Biochemist: The target is a retrotransposon Copia-like N-terminal domain-containing protein from Aegilops tauschii subsp. strangulata: ATSSSTAPANLSGQVTEKLTRTNYILWRTQVTPQLHGAGFFGYVDGSLPEPAKLIVTKDKDGKEDTSPNPLHPVWIHEEQHVLGYLLNNLSKEVLVQVTTID

The starting binder is a nanobody, numbered sequentially along its chain: QVQLQESGGGLVQAGGSLRLTCALSERSLRFLSLGWFRQPPGKEREFVASLGWLGLSTHYTDSVKGRFTISRDNAENTLYLQMNSLKTEDTAVYYCAASRRLSSTSEEYYDYWGQGTQVTVSS

The two are predicted to dock like this:
Amino acid sequence: ATSSSTAPANLSGQVTEKLTRTNYILWRTQVTPQLHGAGFFGYVDGSLPEPAKLIVTKDKDGKEDTSPNPLHPVWIHEEQHVLGYLLNNLSKEVLVQVTTID
Amino acid sequence: QVQLQESGGGLVQAGGSLRLTCALSERSLRFLSLGWFRQPPGKEREFVASLGWLGLSTHYTDSVKGRFTISRDNAENTLYLQMNSLKTEDTAVYYCAASRRLSSTSEEYYDYWGQGTQVTVSS
Repeated sequence: ATSSSTAPANLSGQVTEKLTRTNYILWRTQVTPQLHGAGFFGYVDGSLPEPAKLIVTKDKDGKEDTSPNPLHPVWIHEEQHVLGYLLNNLSKEVLVQVTTID
Repeated sequence: QVQLQESGGGLVQAGGSLRLTCALSERSLRFLSLGWFRQPPGKEREFVASLGWLGLSTHYTDSVKGRFTISRDNAENTLYLQMNSLKTEDTAVYYCAASRRLSSTSEEYYDYWGQGTQVTVSS
């Protein structure tokens, strides 16, 4: 098996126009199949759910203990990759609106 | 800052319909994941429906599938929940919420919350 990134073949495809105030339906129609084809739509539709931040275990006395879930940062990293793809396909006008939300 | 305010709740007979409205501050609607949650009397708040970032996905909890429809209107900067075929178990305070994640059904990942609107379904 190759170690190729899951992103290059399908997720690198570009829309005919970046997202503007007026072209959402056309834009979505082009983006959605690319995400499905790359196997990443599950981050968008929630079928690859975010794992818990903490793992809850019990110690020898039956007392609950928590530790960081190592799958959570991996999931976040992959979701952020999808977010980066989506951001790269936004017009500058729209991208400015996204960055002013925080 | 994102601000959310629900309206449209009230008393309705079983089998009836209501449409909840959530007004959001400008410049935020399409760039957030949006959700409806509800808190039935004496129970924990639970997920109802969500609309993913940029409107790319939708989810419904099993008990409302086919009866409730989540939607948005970017021109009015408004999120809706159309609730049809209402049942007494749908009685709850309904909250709209927003998240910066691409999608989530877990309330811990929603950053912005409305104050809630009461829906009461009588038999």

Structural biologist: Every structure and every change in binding here comes from computation, not measurement.

Biochemist: Does Y109Q, in CDR3, reduce the binder's predicted affinity for the target?

Structural biologist: No, it leaves it about as is. The binder's Tyr109 hydrogen-bonds to target Glu50 and rests against Glu50 and Lys53. Glutamine keeps the hydrogen bond without the packing, so the ring seems dispensable. The starting design remains the parent, the best so far on which each variant is built.

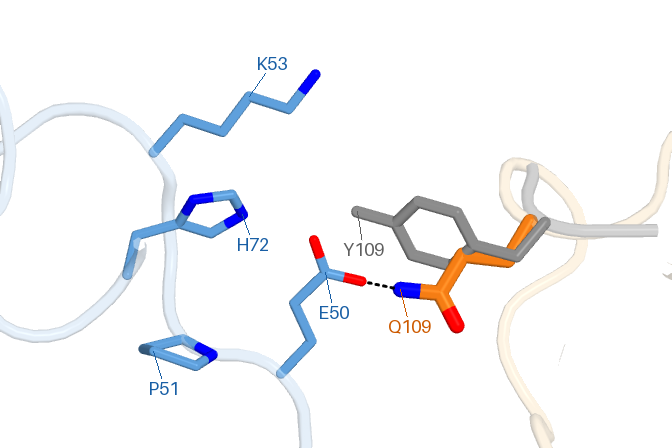
Y109Q beside target Glu50 and Lys53, with the old side chain gray, the new one orange and target residues blue. Throughout, dashed lines are the polar contacts of just the one model drawn; the text counts only contacts that most of the models share.

Biochemist: What's the verdict on S28A with L102S?

Structural biologist: Unfavourable, with weaker predicted binding. In the parent, Ser28 in CDR1 only grazes target Ile101, whereas Leu102 in CDR3 packs against target Glu79, Val82 and Leu83. The variant cannot be placed confidently. Losing leucine's hydrophobic bulk is the likelier cause, though neither substitution is isolated.

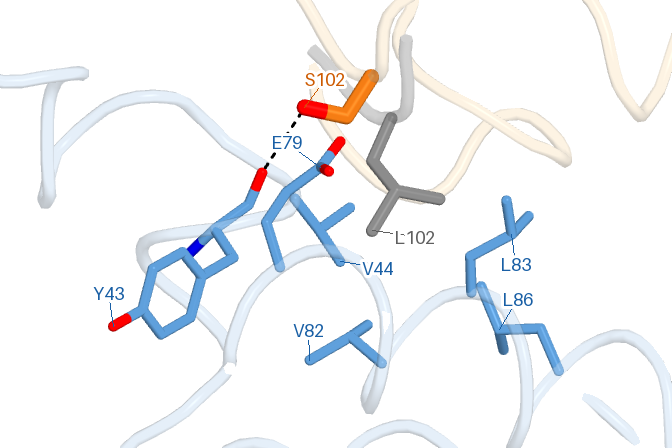
L102S among target Glu79, Val82 and Leu83.

Biochemist: Would you expect L102H with Y109D to help the binder engage the target?

Structural biologist: No, it should hinder engagement, and the binding mode is uncertain. Histidine brings a polar ring to leucine's largely hydrophobic site, and aspartate puts negative charge where tyrosine bonded to target Glu50. Either could hurt.

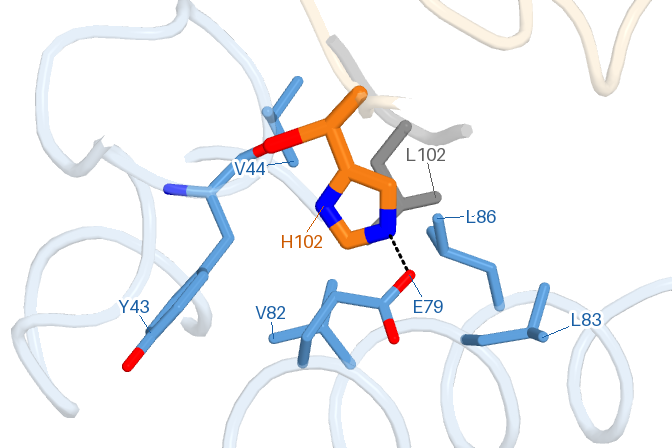
L102H near target Val82, Leu83 and Leu86.

Biochemist: Does L102F with Y109D lower the predicted affinity?

Structural biologist: Yes, it lowers it, again without a reliable pose. Phenylalanine keeps position 102 hydrophobic, so suspicion falls on the shared aspartate repelling target Glu50, although the ring could also fit poorly.

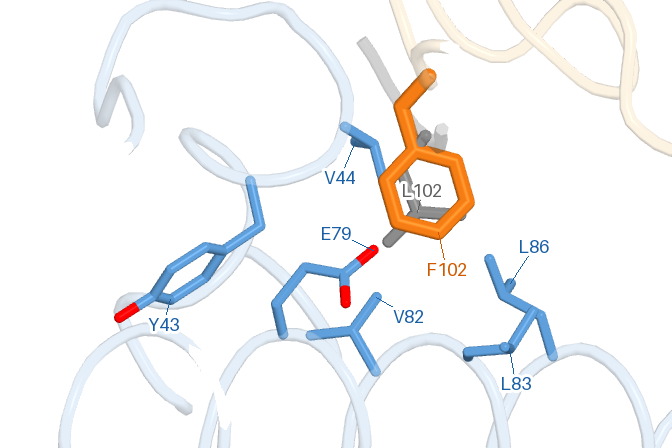
L102F near target Tyr43, Val82 and Leu83.

Biochemist: How does Y109N fare by itself?

Structural biologist: Neutral: predicted binding is essentially unchanged. The short asparagine makes no lasting contact, giving up tyrosine's hold on target Glu50 and Lys53. Elsewhere, the binder's Ser28 gains a hydrogen bond and Leu102 loses one. Apparently position 109 can let go at little cost.

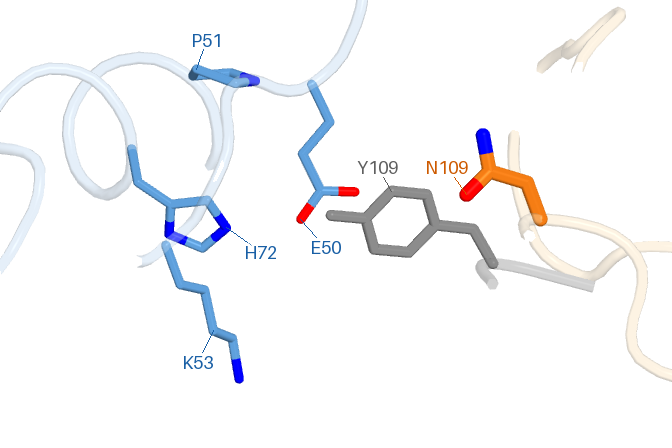
Y109N beside target Glu50 and Lys53.

Biochemist: Should S28L with R30L, both in CDR1, help engagement?

Structural biologist: No, it seems unaffected in the model. Leu28 packs against target Ile101, which serine only brushed, while Leu30 loses arginine's faint contact with target Leu19, Thr20 and Arg21. These look like peripheral positions. The starting design is still the parent.

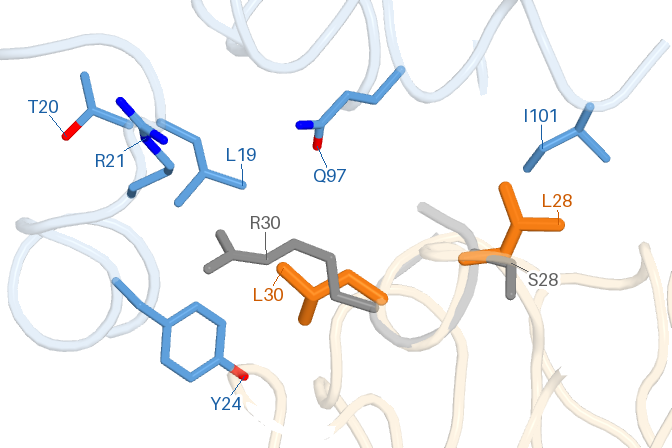
S28L and R30L with target Leu19, Thr20, Arg21 and Ile101.

Biochemist: Does W53F with Y109R weaken predicted binding?

Structural biologist: No, it strengthens it greatly, and this becomes the parent. In CDR2, Trp53 lay against target Leu83, Leu86, Leu87 and Val98, and phenylalanine keeps all but Leu87. Arg109 replaces tyrosine's hydrogen bond to target Glu50 with a salt bridge. The binder's Leu102 also reaches target Tyr43, and its Arg30 bonds to target Gln97. The smaller ring may seat better on this hydrophobic patch, and arginine complements the acid, but this pair alone cannot apportion the credit.

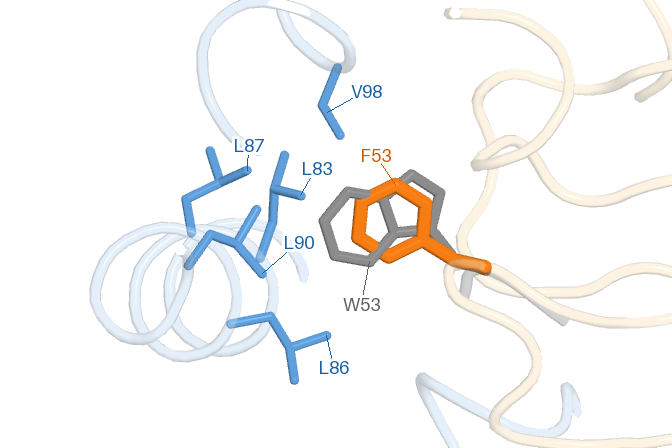
W53F against target Leu83, Leu86, Leu87 and Val98.

Biochemist: What's the verdict on R109S?

Structural biologist: Neutral, with little change in predicted binding. Serine hardly reaches target Glu50, so the salt bridge goes, and the binder's Arg101 switches its own bridge from Glu50 to target Glu79. Since the gain survives without Arg109, I infer that Phe53 supplies much of it. The parent keeps arginine.

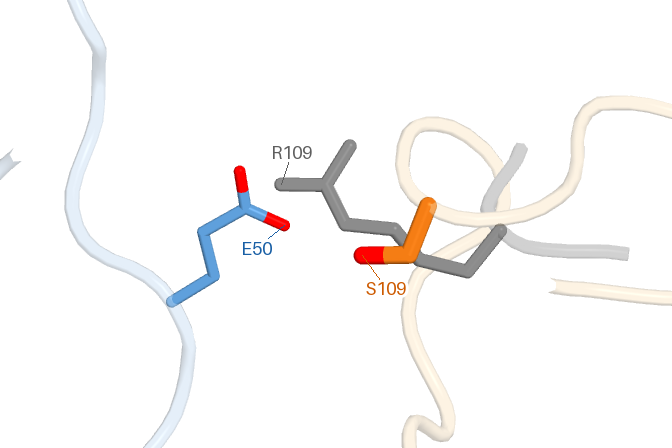
R109S beside target Glu50.

Biochemist: Would you expect S28V with L102R to help?

Structural biologist: No, it should hinder engagement severely. Val28 loses serine's contacts with target Gln97 and Ile101. Arg102 forms a salt bridge with target Glu79 but abandons leucine's packing against Tyr43, Val44, Val82 and Leu83, and the binder's Arg109 loses its bridge. A charge pair is probably poor compensation for leaving that hydrophobic pocket.

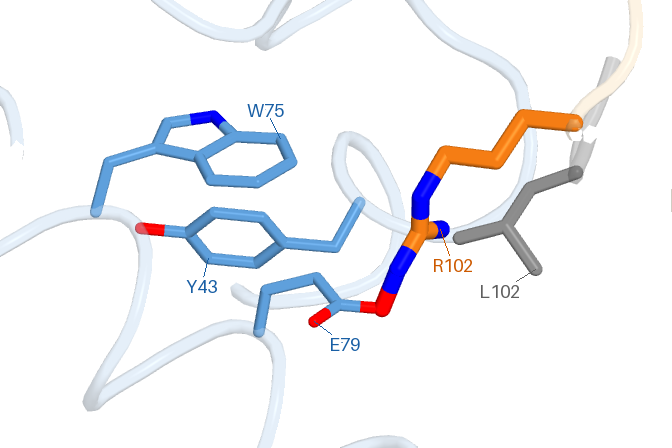
L102R with target Tyr43, Trp75 and Glu79, the old binder laid onto the new pose.

Biochemist: Does F53Q with R109T reduce the predicted affinity?

Structural biologist: Yes, sharply, and no trustworthy pose emerges. Threonine cannot salt-bridge to target Glu50, but neither could the tolerated serine. That points toward glutamine, a polar amide replacing the ring that covered target Leu83, Leu86 and Val98.

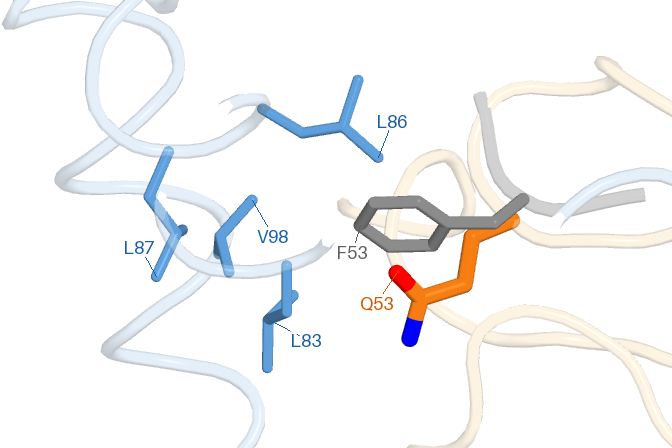
F53Q facing target Leu83, Leu86 and Val98.

Biochemist: Where does L32Y with R109S come out?

Structural biologist: About level in predicted binding. In CDR1, Leu32 touched target Ile101, while tyrosine finds no stable partner. Ser109 again gives up the bridge to target Glu50, and the binder's Arg101 again turns to target Glu79. Neither lost contact appears essential here.

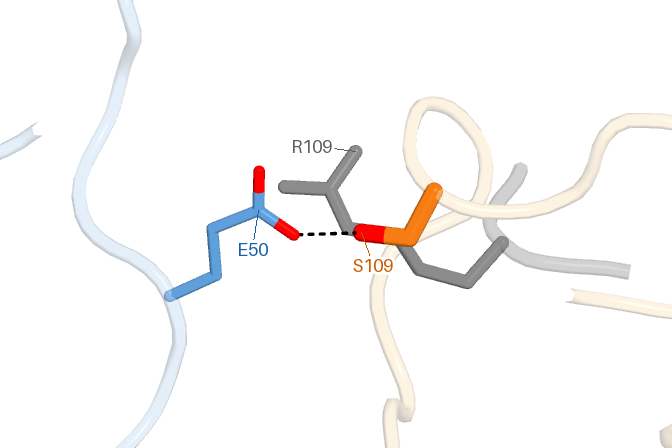
R109S next to target Glu50.

Biochemist: Should F53L with S103T improve engagement?

Structural biologist: No, it is predicted to hinder it. Thr103 in CDR3 packs against target Val44 and Asp45, which serine only skimmed. But Leu53 scarcely reaches target Leu83 and Leu86, and loses Val98. Hydrophobicity alone may not suffice at position 53, where a ring offers more reach, though threonine could share the blame.

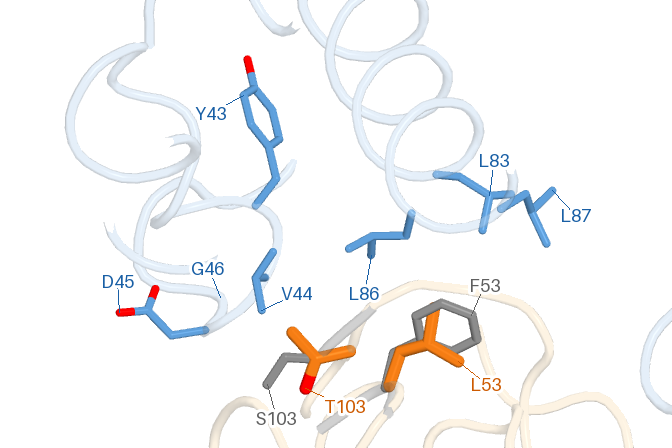
S103T and F53L with target Val44, Asp45, Leu83 and Leu86.

Biochemist: Does S28L with S57L cost any predicted affinity?

Structural biologist: Yes, a great deal, and the variant has no dependable pose. Ser57 in CDR2 hydrogen-bonds to the backbone of target Val44 and sits against Asp45. Leucine's side chain cannot make that bond and may crowd the site. S28L was tolerated in an earlier pair, making S57L the stronger suspect.

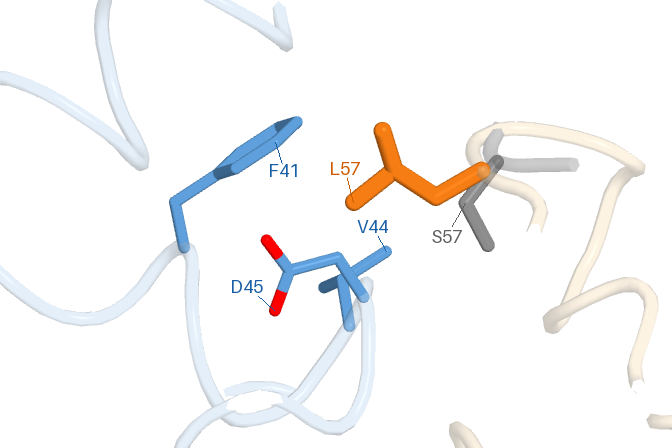
S57L near target Phe41, Val44 and Asp45.

Biochemist: And the verdict on S57G with L102F?

Structural biologist: Neutral: modelled binding barely moves. Glycine loses the hydrogen bond to target Val44. Phe102 keeps leucine's packing partners and adds target Leu86, while the binder's Leu54 and Leu56 gain hydrophobic contacts. Extra packing may offset the missing bond. The parent still carries only W53F and Y109R.

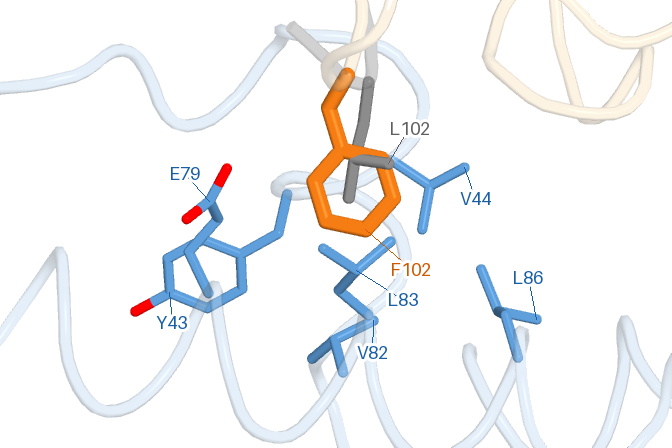
L102F among target Tyr43, Val44, Val82, Leu83 and Leu86.

Biochemist: Would you expect L34N, in CDR1, to help engagement?

Structural biologist: Yes, it should help considerably, and it becomes the parent. Neither leucine nor asparagine makes steady contact with the target, so direct contacts don't explain it. The binder's Arg27 now packs against target Gln97 and Thr99 and forms a backbone-to-backbone hydrogen bond with Thr100, while its Arg30 and Phe31 lose contacts. The substitution may act by reshaping CDR1.

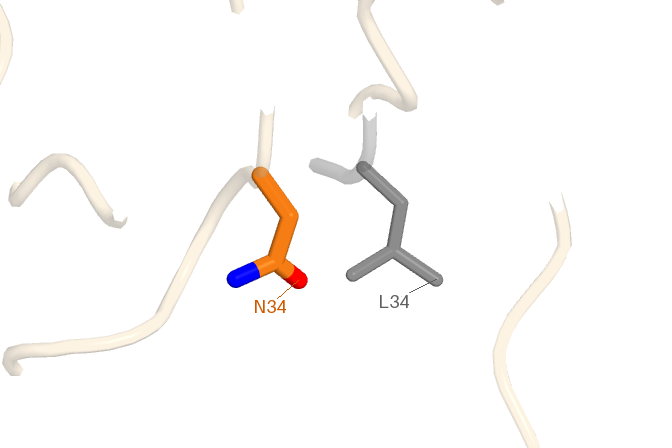
L34N, with no target residue close enough to be drawn.

Biochemist: Does L102W reduce the predicted affinity?

Structural biologist: Yes, drastically, leaving no credible pose. Leu102 nestles among target Tyr43, Val44, Glu79, Val82 and Leu83, with a backbone hydrogen bond to Glu79. Tryptophan is probably too large for that space. As a lone substitution, it ties the loss directly to this position.

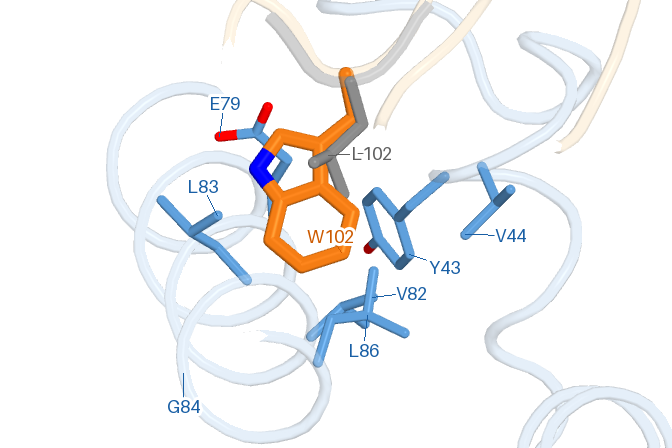
L102W among target Tyr43, Val44, Glu79, Val82 and Leu83, the variant laid onto the earlier design's pose.

Biochemist: What's the verdict on S57G alone?

Structural biologist: Strongly unfavourable, with much weaker predicted binding. The hydrogen bond to target Val44 disappears, the pose shifts, and the binder's Arg27 loses its hold on target Gln97, Thr99 and Thr100. Serine seems to anchor this arrangement. Glycine was tolerated alongside L102F on the previous parent, so its cost evidently depends on context.

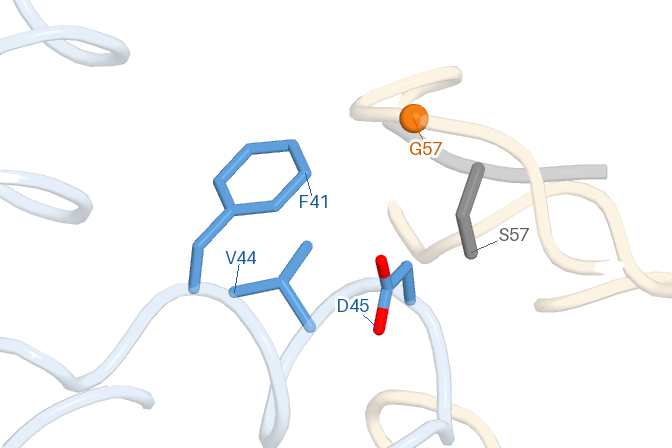
S57G beside target Phe41, Val44 and Asp45.

Biochemist: Should L102F with S103T help the binder engage?

Structural biologist: No, it should hinder it badly. Phe102 again adds target Leu86, though leucine's backbone bond to Glu79 is absent, and Thr103 touches target Asp45 as serine did. Farther off, the binder's Arg27 loses target Gln97 and Thr99, and its Phe53 loses target Leu87. Added bulk in CDR3 may unsettle the other loops, but I cannot say which substitution is responsible.

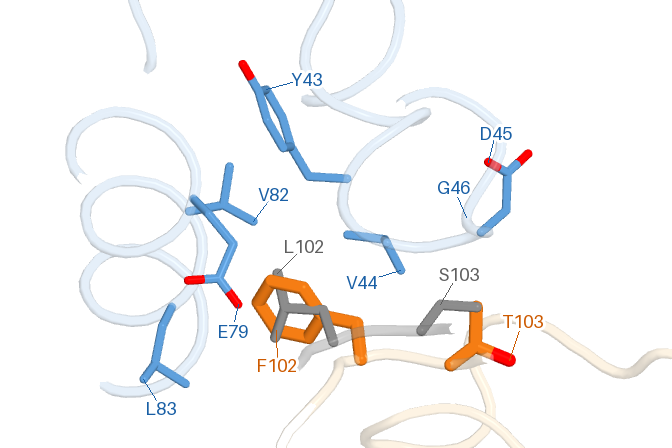
L102F and S103T with target Val44, Asp45, Glu79 and Leu83.

Biochemist: Does L32F with R101K lower the predicted affinity?

Structural biologist: Yes, it lowers it. The binder's Arg101, in CDR3, packs against target Trp75 and salt-bridges to Glu50, whereas lysine barely reaches Glu50. Phe32 trades target Leu83 for Val98, and the binder's Arg27 again loses contacts. Arginine's broad, flat tip may matter beyond its charge, though the two substitutions are not separated.

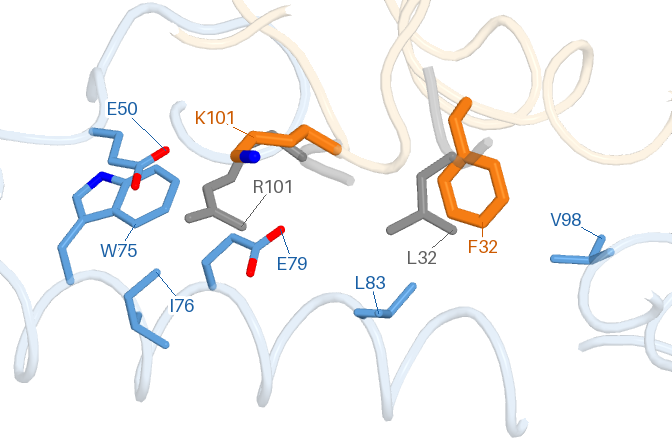
R101K and L32F with target Glu50, Trp75, Leu83 and Val98.

Biochemist: Which design is best overall?

Structural biologist: The one carrying L34N, W53F and Y109R, with a confidently modelled interface and far better predicted binding than the start: QVQLQESGGGLVQAGGSLRLTCALSERSLRFLSNGWFRQPPGKEREFVASLGFLGLSTHYTDSVKGRFTISRDNAENTLYLQMNSLKTEDTAVYYCAASRRLSSTSEERYDYWGQGTQVTVSS

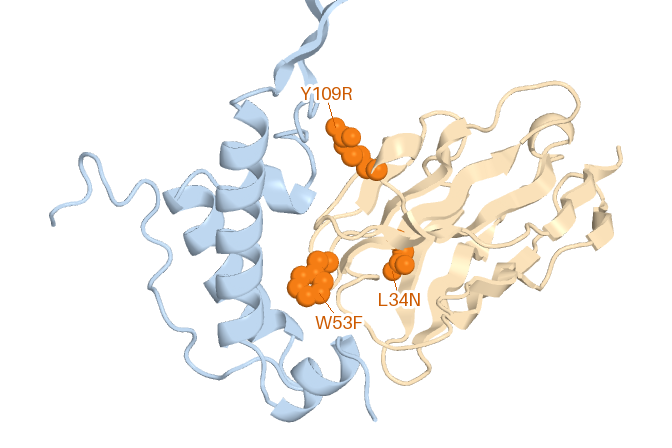
The whole final complex, with the target pale blue, the binder pale orange and the side chains that differ from the start as orange spheres.

Biochemist: So what does this target want from a binder?

Structural biologist: The predictions favour well-fitted hydrophobic side chains on the target's helices: phenylalanine at binder position 53 over target Leu83, Leu86, Leu87 and Val98, and leucine at 102 among target Tyr43, Val44, Val82 and Leu83. The binder's Leu54 and Leu56 extend that packing to target Trp27, though neither is varied.

Around that core, they favour serine at 57 bonding to the target's Val44 backbone, arginine at 101 facing target Glu50 and Trp75, and asparagine at 34, which appears to help the binder's Arg27 lie along target Gln97 to Thr100. Arginine suits position 109, but serine does about as well, and positions 28 and 30 look fairly permissive.

They argue against tryptophan at 102 and glycine at 57 in the final design. Less certainly, since the evidence comes from pairs, they disfavour polar or charged residues at 102, glutamine or leucine at 53, bulk at 57, threonine at 103, lysine at 101 and an acid at 109 facing target Glu50.